The target was the Simiate-like protein from Centruroides.

Target sequence: MVDAVDFESVLRSKRILNDLPTVTERYFDGRYVKEIQGKLAEEYVLFHSNRICVITLAPMHPILTEKKTVTSVDFKIGEVSRLQNQVSGKWKRGGQQLKQHSQLCEIHCNDNSVYAVYSCVYGRLVEVNENLLEKPHLLTEKTWSEGYIAIVLPPLGSSDVQKNALK

Starting minibinder sequence: SRMSNIMALVLKLVAKFQPESKEEEDQVDNLMEELMDAETEDEQLPVMEKIADIIDKFAPDDPELQEIIRQIRELFAQ

Folding the sequences together gives this model.
Amino acid sequence: MVDAVDFESVLRSKRILNDLPTVTERYFDGRYVKEIQGKLAEEYVLFHSNRICVITLAPMHPILTEKKTVTSVDFKIGEVSRLQNQVSGKWKRGGQQLKQHSQLCEIHCNDNSVYAVYSCVYGRLVEVNENLLEKPHLLTEKTWSEGYIAIVLPPLGSSDVQKNALK
Amino acid sequence: SRMSNIMALVLKLVAKFQPESKEEEDQVDNLMEELMDAETEDEQLPVMEKIADIIDKFAPDDPELQEIIRQIRELFAQ
Repeated sequence: MVDAVDFESVLRSKRILNDLPTVTERYFDGRYVKEIQGKLAEEYVLFHSNRICVITLAPMHPILTEKKTVTSVDFKIGEVSRLQNQVSGKWKRGGQQLKQHSQLCEIHCNDNSVYAVYSCVYGRLVEVNENLLEKPHLLTEKTWSEGYIAIVLPPLGSSDVQKNALK
Repeated sequence: SRMSNIMALVLKLVAKFQPESKEEEDQVDNLMEELMDAETEDEQLPVMEKIADIIDKFAPDDPELQEIIRQIRELFAQ
């Protein structure tokens, strides 16, 4: 049922994404989210065939189109830290509940712009990409591979429903 | 499927609902947490019905939400 290990392995492998570009297309179906509640999102939700979703930036996000340098990614949202979501090897237990408009992080750029990133899907947070803390450049250099933002597990039977509700 | 249609409408309903208080928000959030924890469709169905019922209570005068609720109930009546 849950294939987060296989999914994470595919996402971490630059060789798979670069040498076999159709692998992402075979395992993931992407959906574009322009806005959430009237606020800028410009995000992709990558739906895996076995349920999980990967959240990352869409190609038209201003960070990418204006070629900004990301200086930091902040996963603390008010009193909640998305970094505190890690479960003890059993990621399907105790993940934070996410609504479509739940904020996952703030991205800070060298021109002092700040961008909120939203879940875009209902589900449980599996993880955020902690590599972005030390290597924020991955967000722009490897946006759809090592530079992903988060992994979300939607409710049972809801993955196709949520995918079909998005563009 | 009937289950997929109910799920789509429930998620649409929750996405459009704007709670007027933290109490309203918390009650819907608790039911959504129950939905996320459910492991079978038989566990999901009663929770989805409760979500429709509680939003009906909180937003009785919202015609868009009321139409979604009507459609959900029609599917449960099948």

All structures and outcomes reported here came from a structural model and are plausible predictions that have not been verified by experiment.

The first mutant combined A15L and E25D, and its predicted affinity decreased sharply relative to the starting design, which served as the initial template. In the template, A15 on binder helix 1 only grazed target Q100, while E25 on helix 2 formed a salt bridge with target K99. The mutant could not be placed reliably on the target. Leucine may have been too bulky for position 15, or the shorter aspartate may have fallen short of K99, but the two effects could not be separated. Neither substitution was kept.

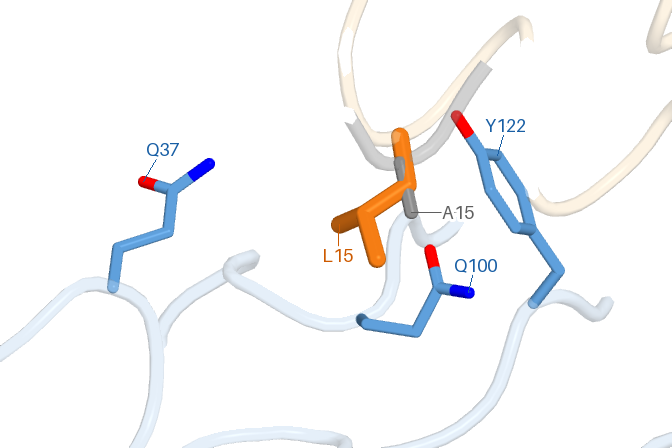
A15L near target Q37, Q100 and Y122, with the old side chain in gray, the new one in orange and the target residues in blue. Throughout, dashed lines are the polar contacts of just the one model drawn; only those that persist from model to model count as bonds in the text.

E33D, on binder helix 2, gave a better predicted binder. The original glutamate formed a salt bridge with R124, on a strand of the target. Aspartate preserved that bridge and added a hydrogen bond to target Q97, and binder D37 gained a backbone hydrogen bond with target R93. Removing one methylene group left the charge unchanged and apparently put the carboxylate where it could serve both Q97 and R124. This mutant became the template.

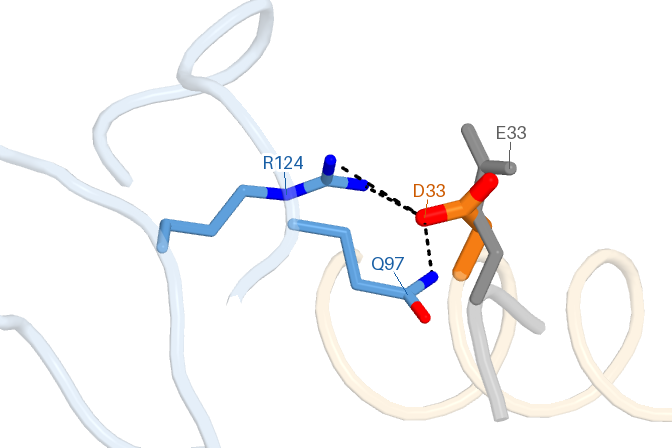
E33D with target Q97 and R124.

One helical turn further on, D37Y was computed to be unfavorable. Binder D37 had provided a salt bridge to target R124 as well as the backbone hydrogen bond with R93. Tyrosine instead lay against target K92, R93 and R124 and formed a hydrogen bond to the backbone of G94. The change also spread to its neighbors: binder D33 lost its own bridge to R124, and binder M36 no longer packed against target Q97 or Y122. The ring's new contacts probably did not make up for the lost charge pairing and disturbed packing, and D37 was retained.

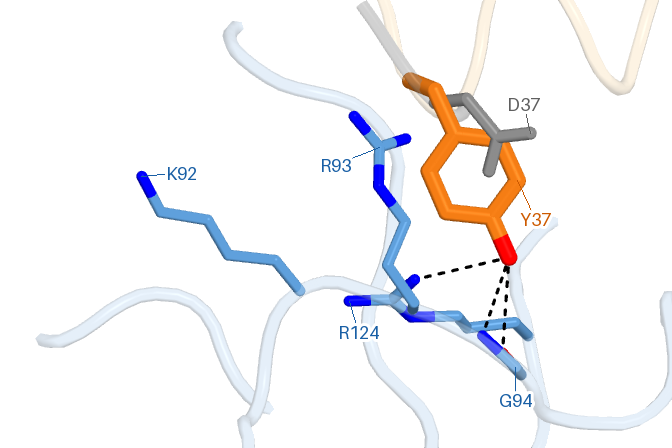
D37Y with target K92, R93, G94 and R124.

With Q44L, on binder helix 3, the design was far less likely to bind, by the model. The glutamine had rested against target L156 and formed a hydrogen bond to its backbone. No dependable binding arrangement emerged for the mutant. Although leucine might seem a natural partner for another leucine, its side chain cannot form hydrogen bonds, and the result suggested that the polar link to this target loop mattered. The template was unchanged.

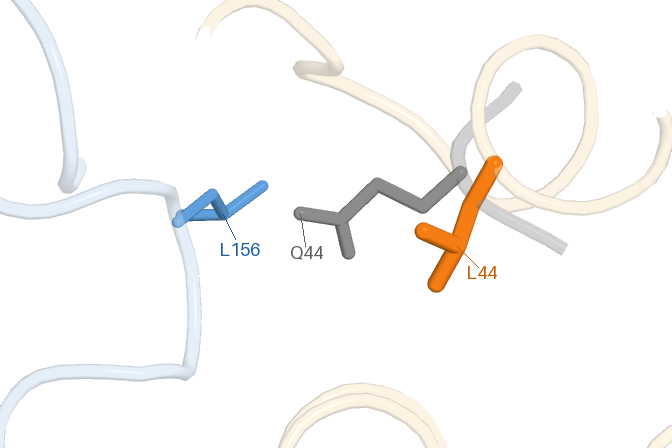
Q44L beside target L156.

Predicted affinity decreased with D33M. In place of the aspartate's salt bridge to target R124 and hydrogen bond to Q97, methionine made only marginal contact with Q97. The backbone hydrogen bond between binder D37 and target R93 also disappeared. An uncharged, largely nonpolar side chain seemed poorly matched to a site bordered by an arginine and a glutamine, and the aspartate stayed.

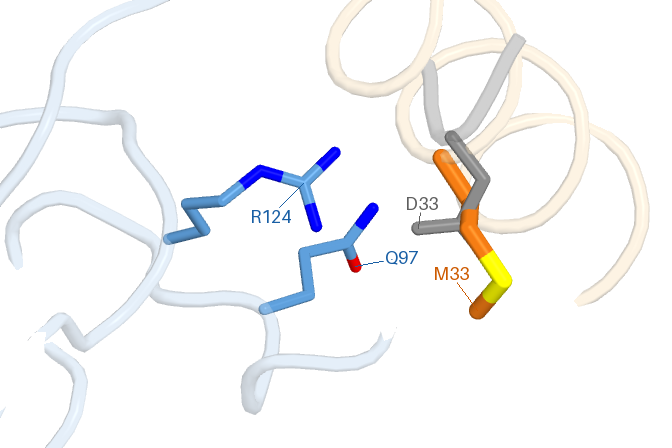
D33M with target Q97 and R124.

The adjacent substitution E34D was computed to be favorable. Neither glutamate nor aspartate at this helix 2 position made persistent contact with the target, so a direct interaction did not account for the gain. The neighboring binder residue D33, however, acquired a backbone hydrogen bond with target R124. The shorter side chain may have subtly altered how this part of the helix sat against the target. E34D was carried forward with E33D in the new template.

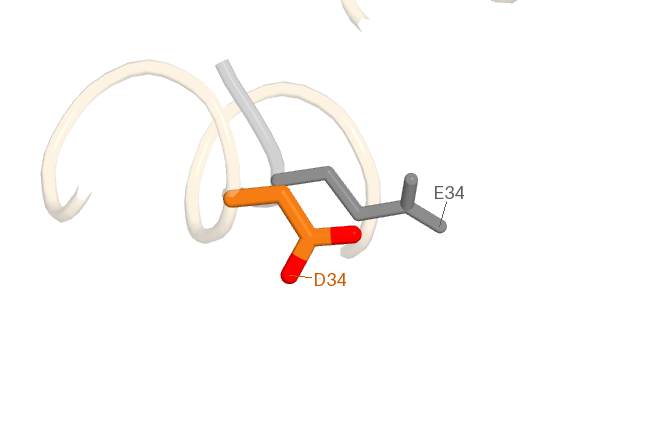
E34D, with no target residue close enough to be drawn.

Q44A produced a poorer predicted binder. Alanine made no lasting contact with the target, giving up both the packing against target L156 and the hydrogen bond to its backbone. Alanine and leucine differ considerably in size, yet both were unfavorable here and both lack an amide group. This supported the inference that position 44 needed glutamine's hydrogen bonding as well as its reach. Q44 remained in place.

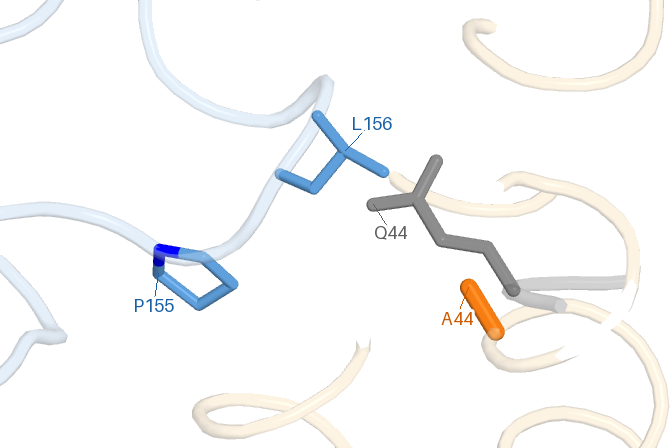
Q44A with target P155 and L156.

The model rated M32Q, on binder helix 2, as less likely to bind. Methionine had packed against target Y122. Glutamine maintained that contact, and also packed against target Q97 and formed a hydrogen bond with it, while binder V14 came into contact with target K99. However, the salt bridge between binder E25 and K99 was lost, as was a backbone hydrogen bond that binder A15 made with Y122 in the template. The local gains thus seemed to be outweighed by losses elsewhere, and the less polar methionine may also have been a better partner for the aromatic ring. The substitution was discarded.

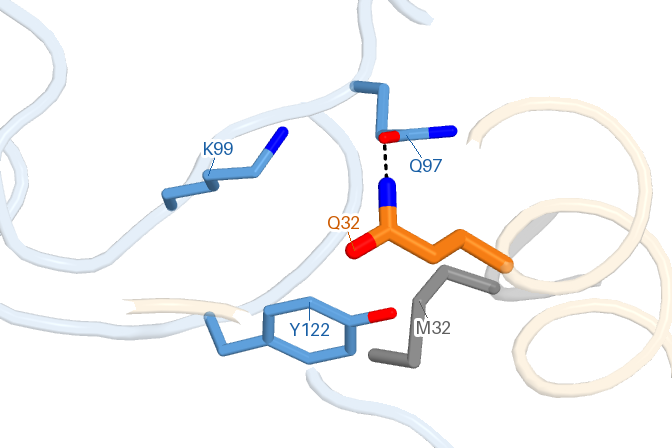
M32Q with target Q97, K99 and Y122.

Combining L11N with T40F led to a large decrease in predicted affinity, and the binder adopted a different orientation on the target. L11, on binder helix 1, had packed against target Y122 and Q162. Asparagine instead lay against target P155 and L156 and formed a hydrogen bond to the L156 backbone. Binder T40, in the loop after helix 2, had only brushed L156, and phenylalanine there found no consistent partner. Loss of the leucine's nonpolar packing could have allowed the rearrangement, although the added aromatic bulk could also have contributed. The pair was not adopted.

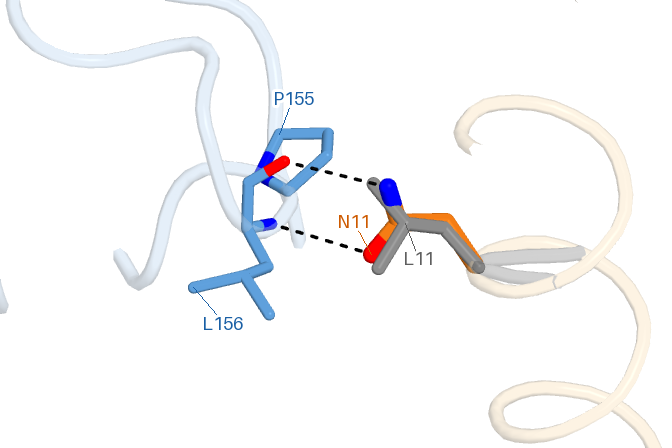
L11N with target P155 and L156, showing the old binder laid onto the new pose.

The mutant carrying A15G and E39D showed an increase in predicted affinity. On binder helix 1, glycine gave up the alanine's packing against target Y122 but preserved the backbone hydrogen bond with that residue. In the binder loop after helix 2, E39 had made only slight contact with target L156, whereas D39 formed a salt bridge with target R93. The new charge pair offered a plausible explanation, but neither substitution was tested alone, so the gain belonged to the two together. Both were added to the template.

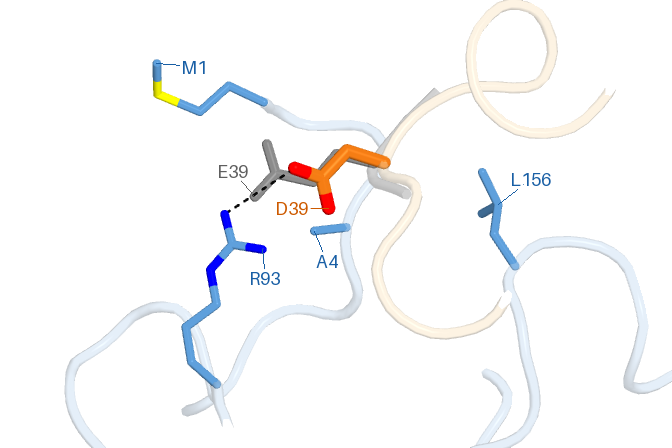
E39D with target M1, A4, R93 and L156.

G15L together with Q44I was computed to be strongly unfavorable. The template residues had formed the backbone hydrogen bond with target Y122 and the contacts with target L156, respectively, and the mutant had no well-defined position on the target. Isoleucine, like leucine and alanine, could not supply the side-chain hydrogen bond at position 44. Leucine at position 15 may also have crowded the close approach to Y122, although, as in the first mutant, it was accompanied by another change. Both template residues were retained.

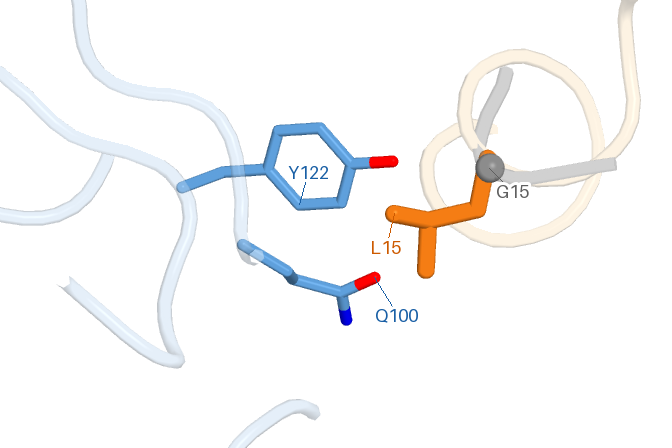
G15L with target Q100 and Y122, showing the mutant laid onto the template's pose.

M3F, near the start of binder helix 1, gave a much poorer predicted binder. The methionine had no sustained contact with the target, yet with phenylalanine the model failed to settle on a complex. The contacts did not explain this result. A rigid aromatic ring might have interfered with the binder's own packing or with its approach to the target, and M3 was kept.

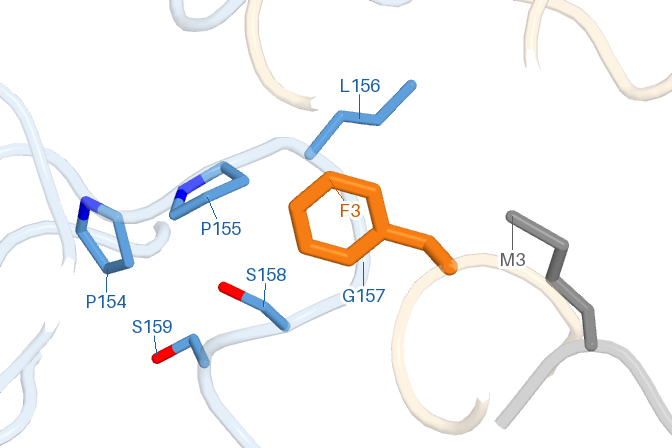
M3F near the target segment from P154 to S159, showing the mutant laid onto the template's pose.

The double mutant with L11H and Q44T was also much less likely to bind, by the model, and yielded no reliable complex. It altered the binder's packing against target Y122 and Q162 and its link to target L156 at the same time. Histidine is more polar than leucine and differently shaped. Threonine can form hydrogen bonds, but may have been too short to reach the backbone as glutamine did. Either change could have been responsible, and the template stood.

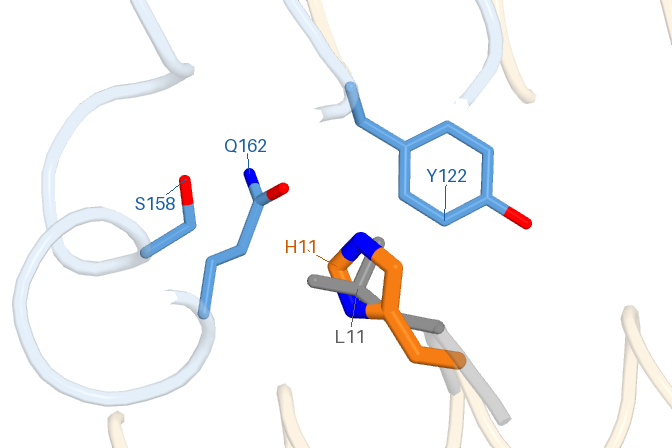
L11H with target Y122, S158 and Q162.

Predicted affinity fell steeply when A8F was paired with L11I, both on binder helix 1. Alanine had scarcely reached target V161, whereas phenylalanine packed against it, and isoleucine kept the leucine's contacts with target Y122 and Q162. Binder M7, however, lost its packing against V161. The phenylalanine may have displaced the methionine, and isoleucine, which branches close to the backbone, may have suited the helix less well than leucine. The contact changes were modest for so large a decline and did not single out either substitution. Neither was carried forward.

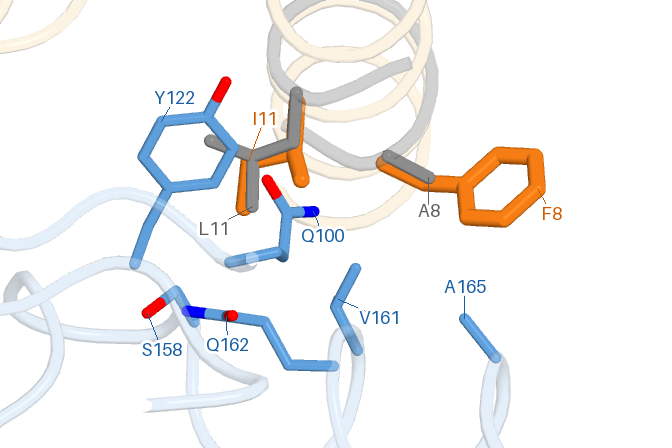
A8F and L11I with nearby target residues, including Y122, V161 and Q162.

A8G combined with D33E was computed to be highly unfavorable. At binder position 8, glycine made the same faint contact with target V161 as alanine. At position 33, the restored glutamate kept the salt bridge to target R124 but lacked the hydrogen bond to Q97 and the backbone hydrogen bond with R124. The earlier single substitution had already favored aspartate here, so the reversion probably contributed. Glycine may have added to the loss by making helix 1 more flexible. A8 and D33 were retained.

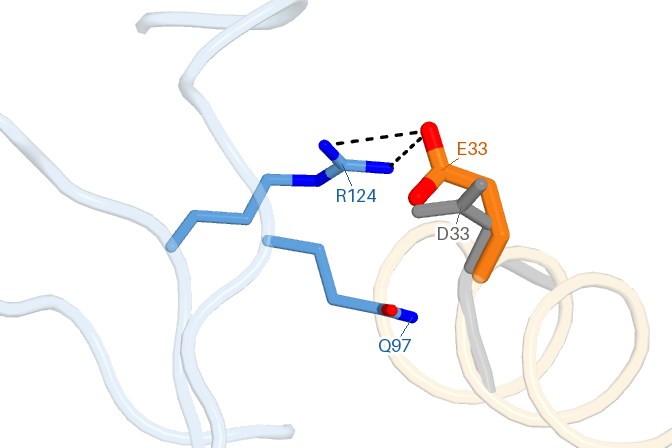
D33E with target Q97 and R124.

M7L left predicted affinity essentially unchanged. Methionine on binder helix 1 had packed against S158 and V161 of a target helix, while leucine packed against target G157 and S158. A nonpolar side chain of similar size could apparently occupy this surface in a slightly different way, exchanging one contact for another. With no clear gain, the template kept methionine.

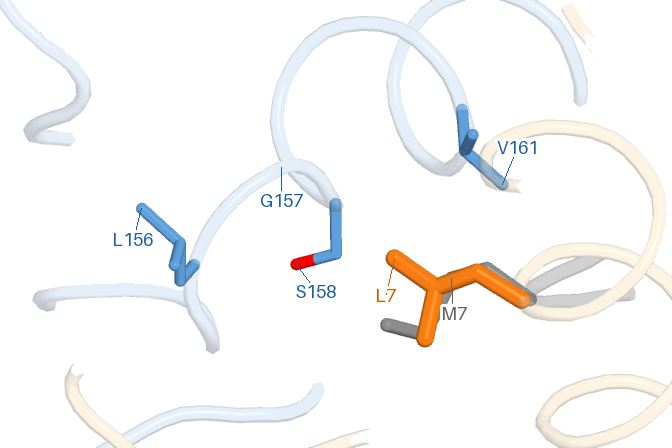
M7L with target L156, G157, S158 and V161.

M7A caused a large decrease in predicted affinity. The model found no convincing placement for the mutant, whose single methyl group was presumably too small to replace the packing against target S158 and V161. Together with the tolerance of leucine, this suggested that binder position 7 needed nonpolar bulk more than it needed methionine specifically. The substitution was rejected.

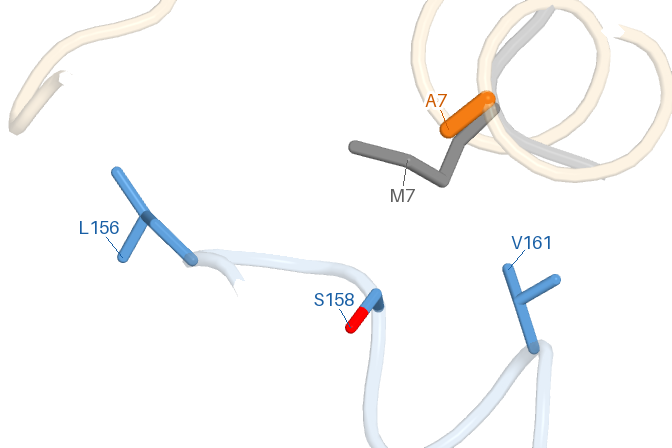
M7A with target L156, S158 and V161, showing the mutant laid onto the template's pose.

The best design overall was therefore the template carrying A15G, E33D, E34D and E39D. It was a far better predicted binder than the starting design, and its interface was modelled with confidence.

Final sequence: SRMSNIMALVLKLVGKFQPESKEEEDQVDNLMDDLMDADTEDEQLPVMEKIADIIDKFAPDDPELQEIIRQIRELFAQ

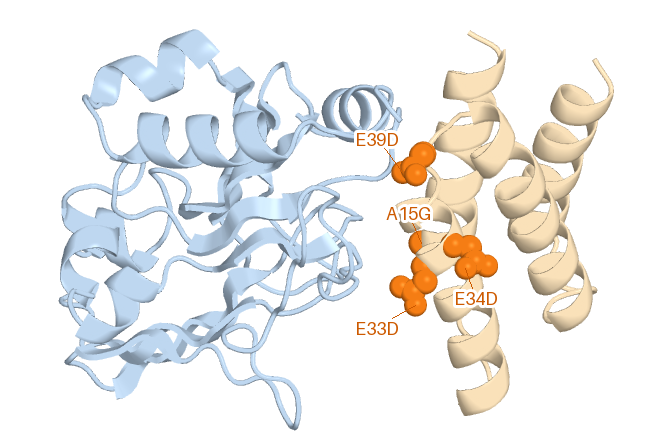
The final complex, with the target in pale blue, the binder in pale orange and the side chains that differ from the starting design as orange spheres.

For this target, the predictions favored a binder that presented acidic side chains to a group of basic residues. Binder E25 and D29 paired with target K99, D33 and D37 with R124, and D39 with R93, while D29 and D33 also formed hydrogen bonds with target Q97. Aspartate was preferred to glutamate at position 33 and, apparently indirectly, at position 34. Nonpolar side chains supplied the packing: binder L11, V14, M32 and M36 gathered around target Y122, with L11 also reaching Q162 and M36 reaching Q97, G123 and R124. Position 7 called for a side chain such as methionine or leucine against the target surface around S158. The model also favored glutamine at position 44, linked to the backbone of target L156, and was compatible with a small residue at position 15, whose backbone bonded with Y122.

The predictions argued against replacing the acids at binder positions 33 and 37 with uncharged side chains, trimming position 7 to alanine, or introducing glutamine at 32, phenylalanine at 3 or a nonpolar residue at 44. Leucine at 15 and replacements at 8 and 11 appeared only in unfavorable double mutants, so the case against them was less certain. New local contacts did not raise predicted affinity in the mutants where they came at the expense of established salt bridges or packing.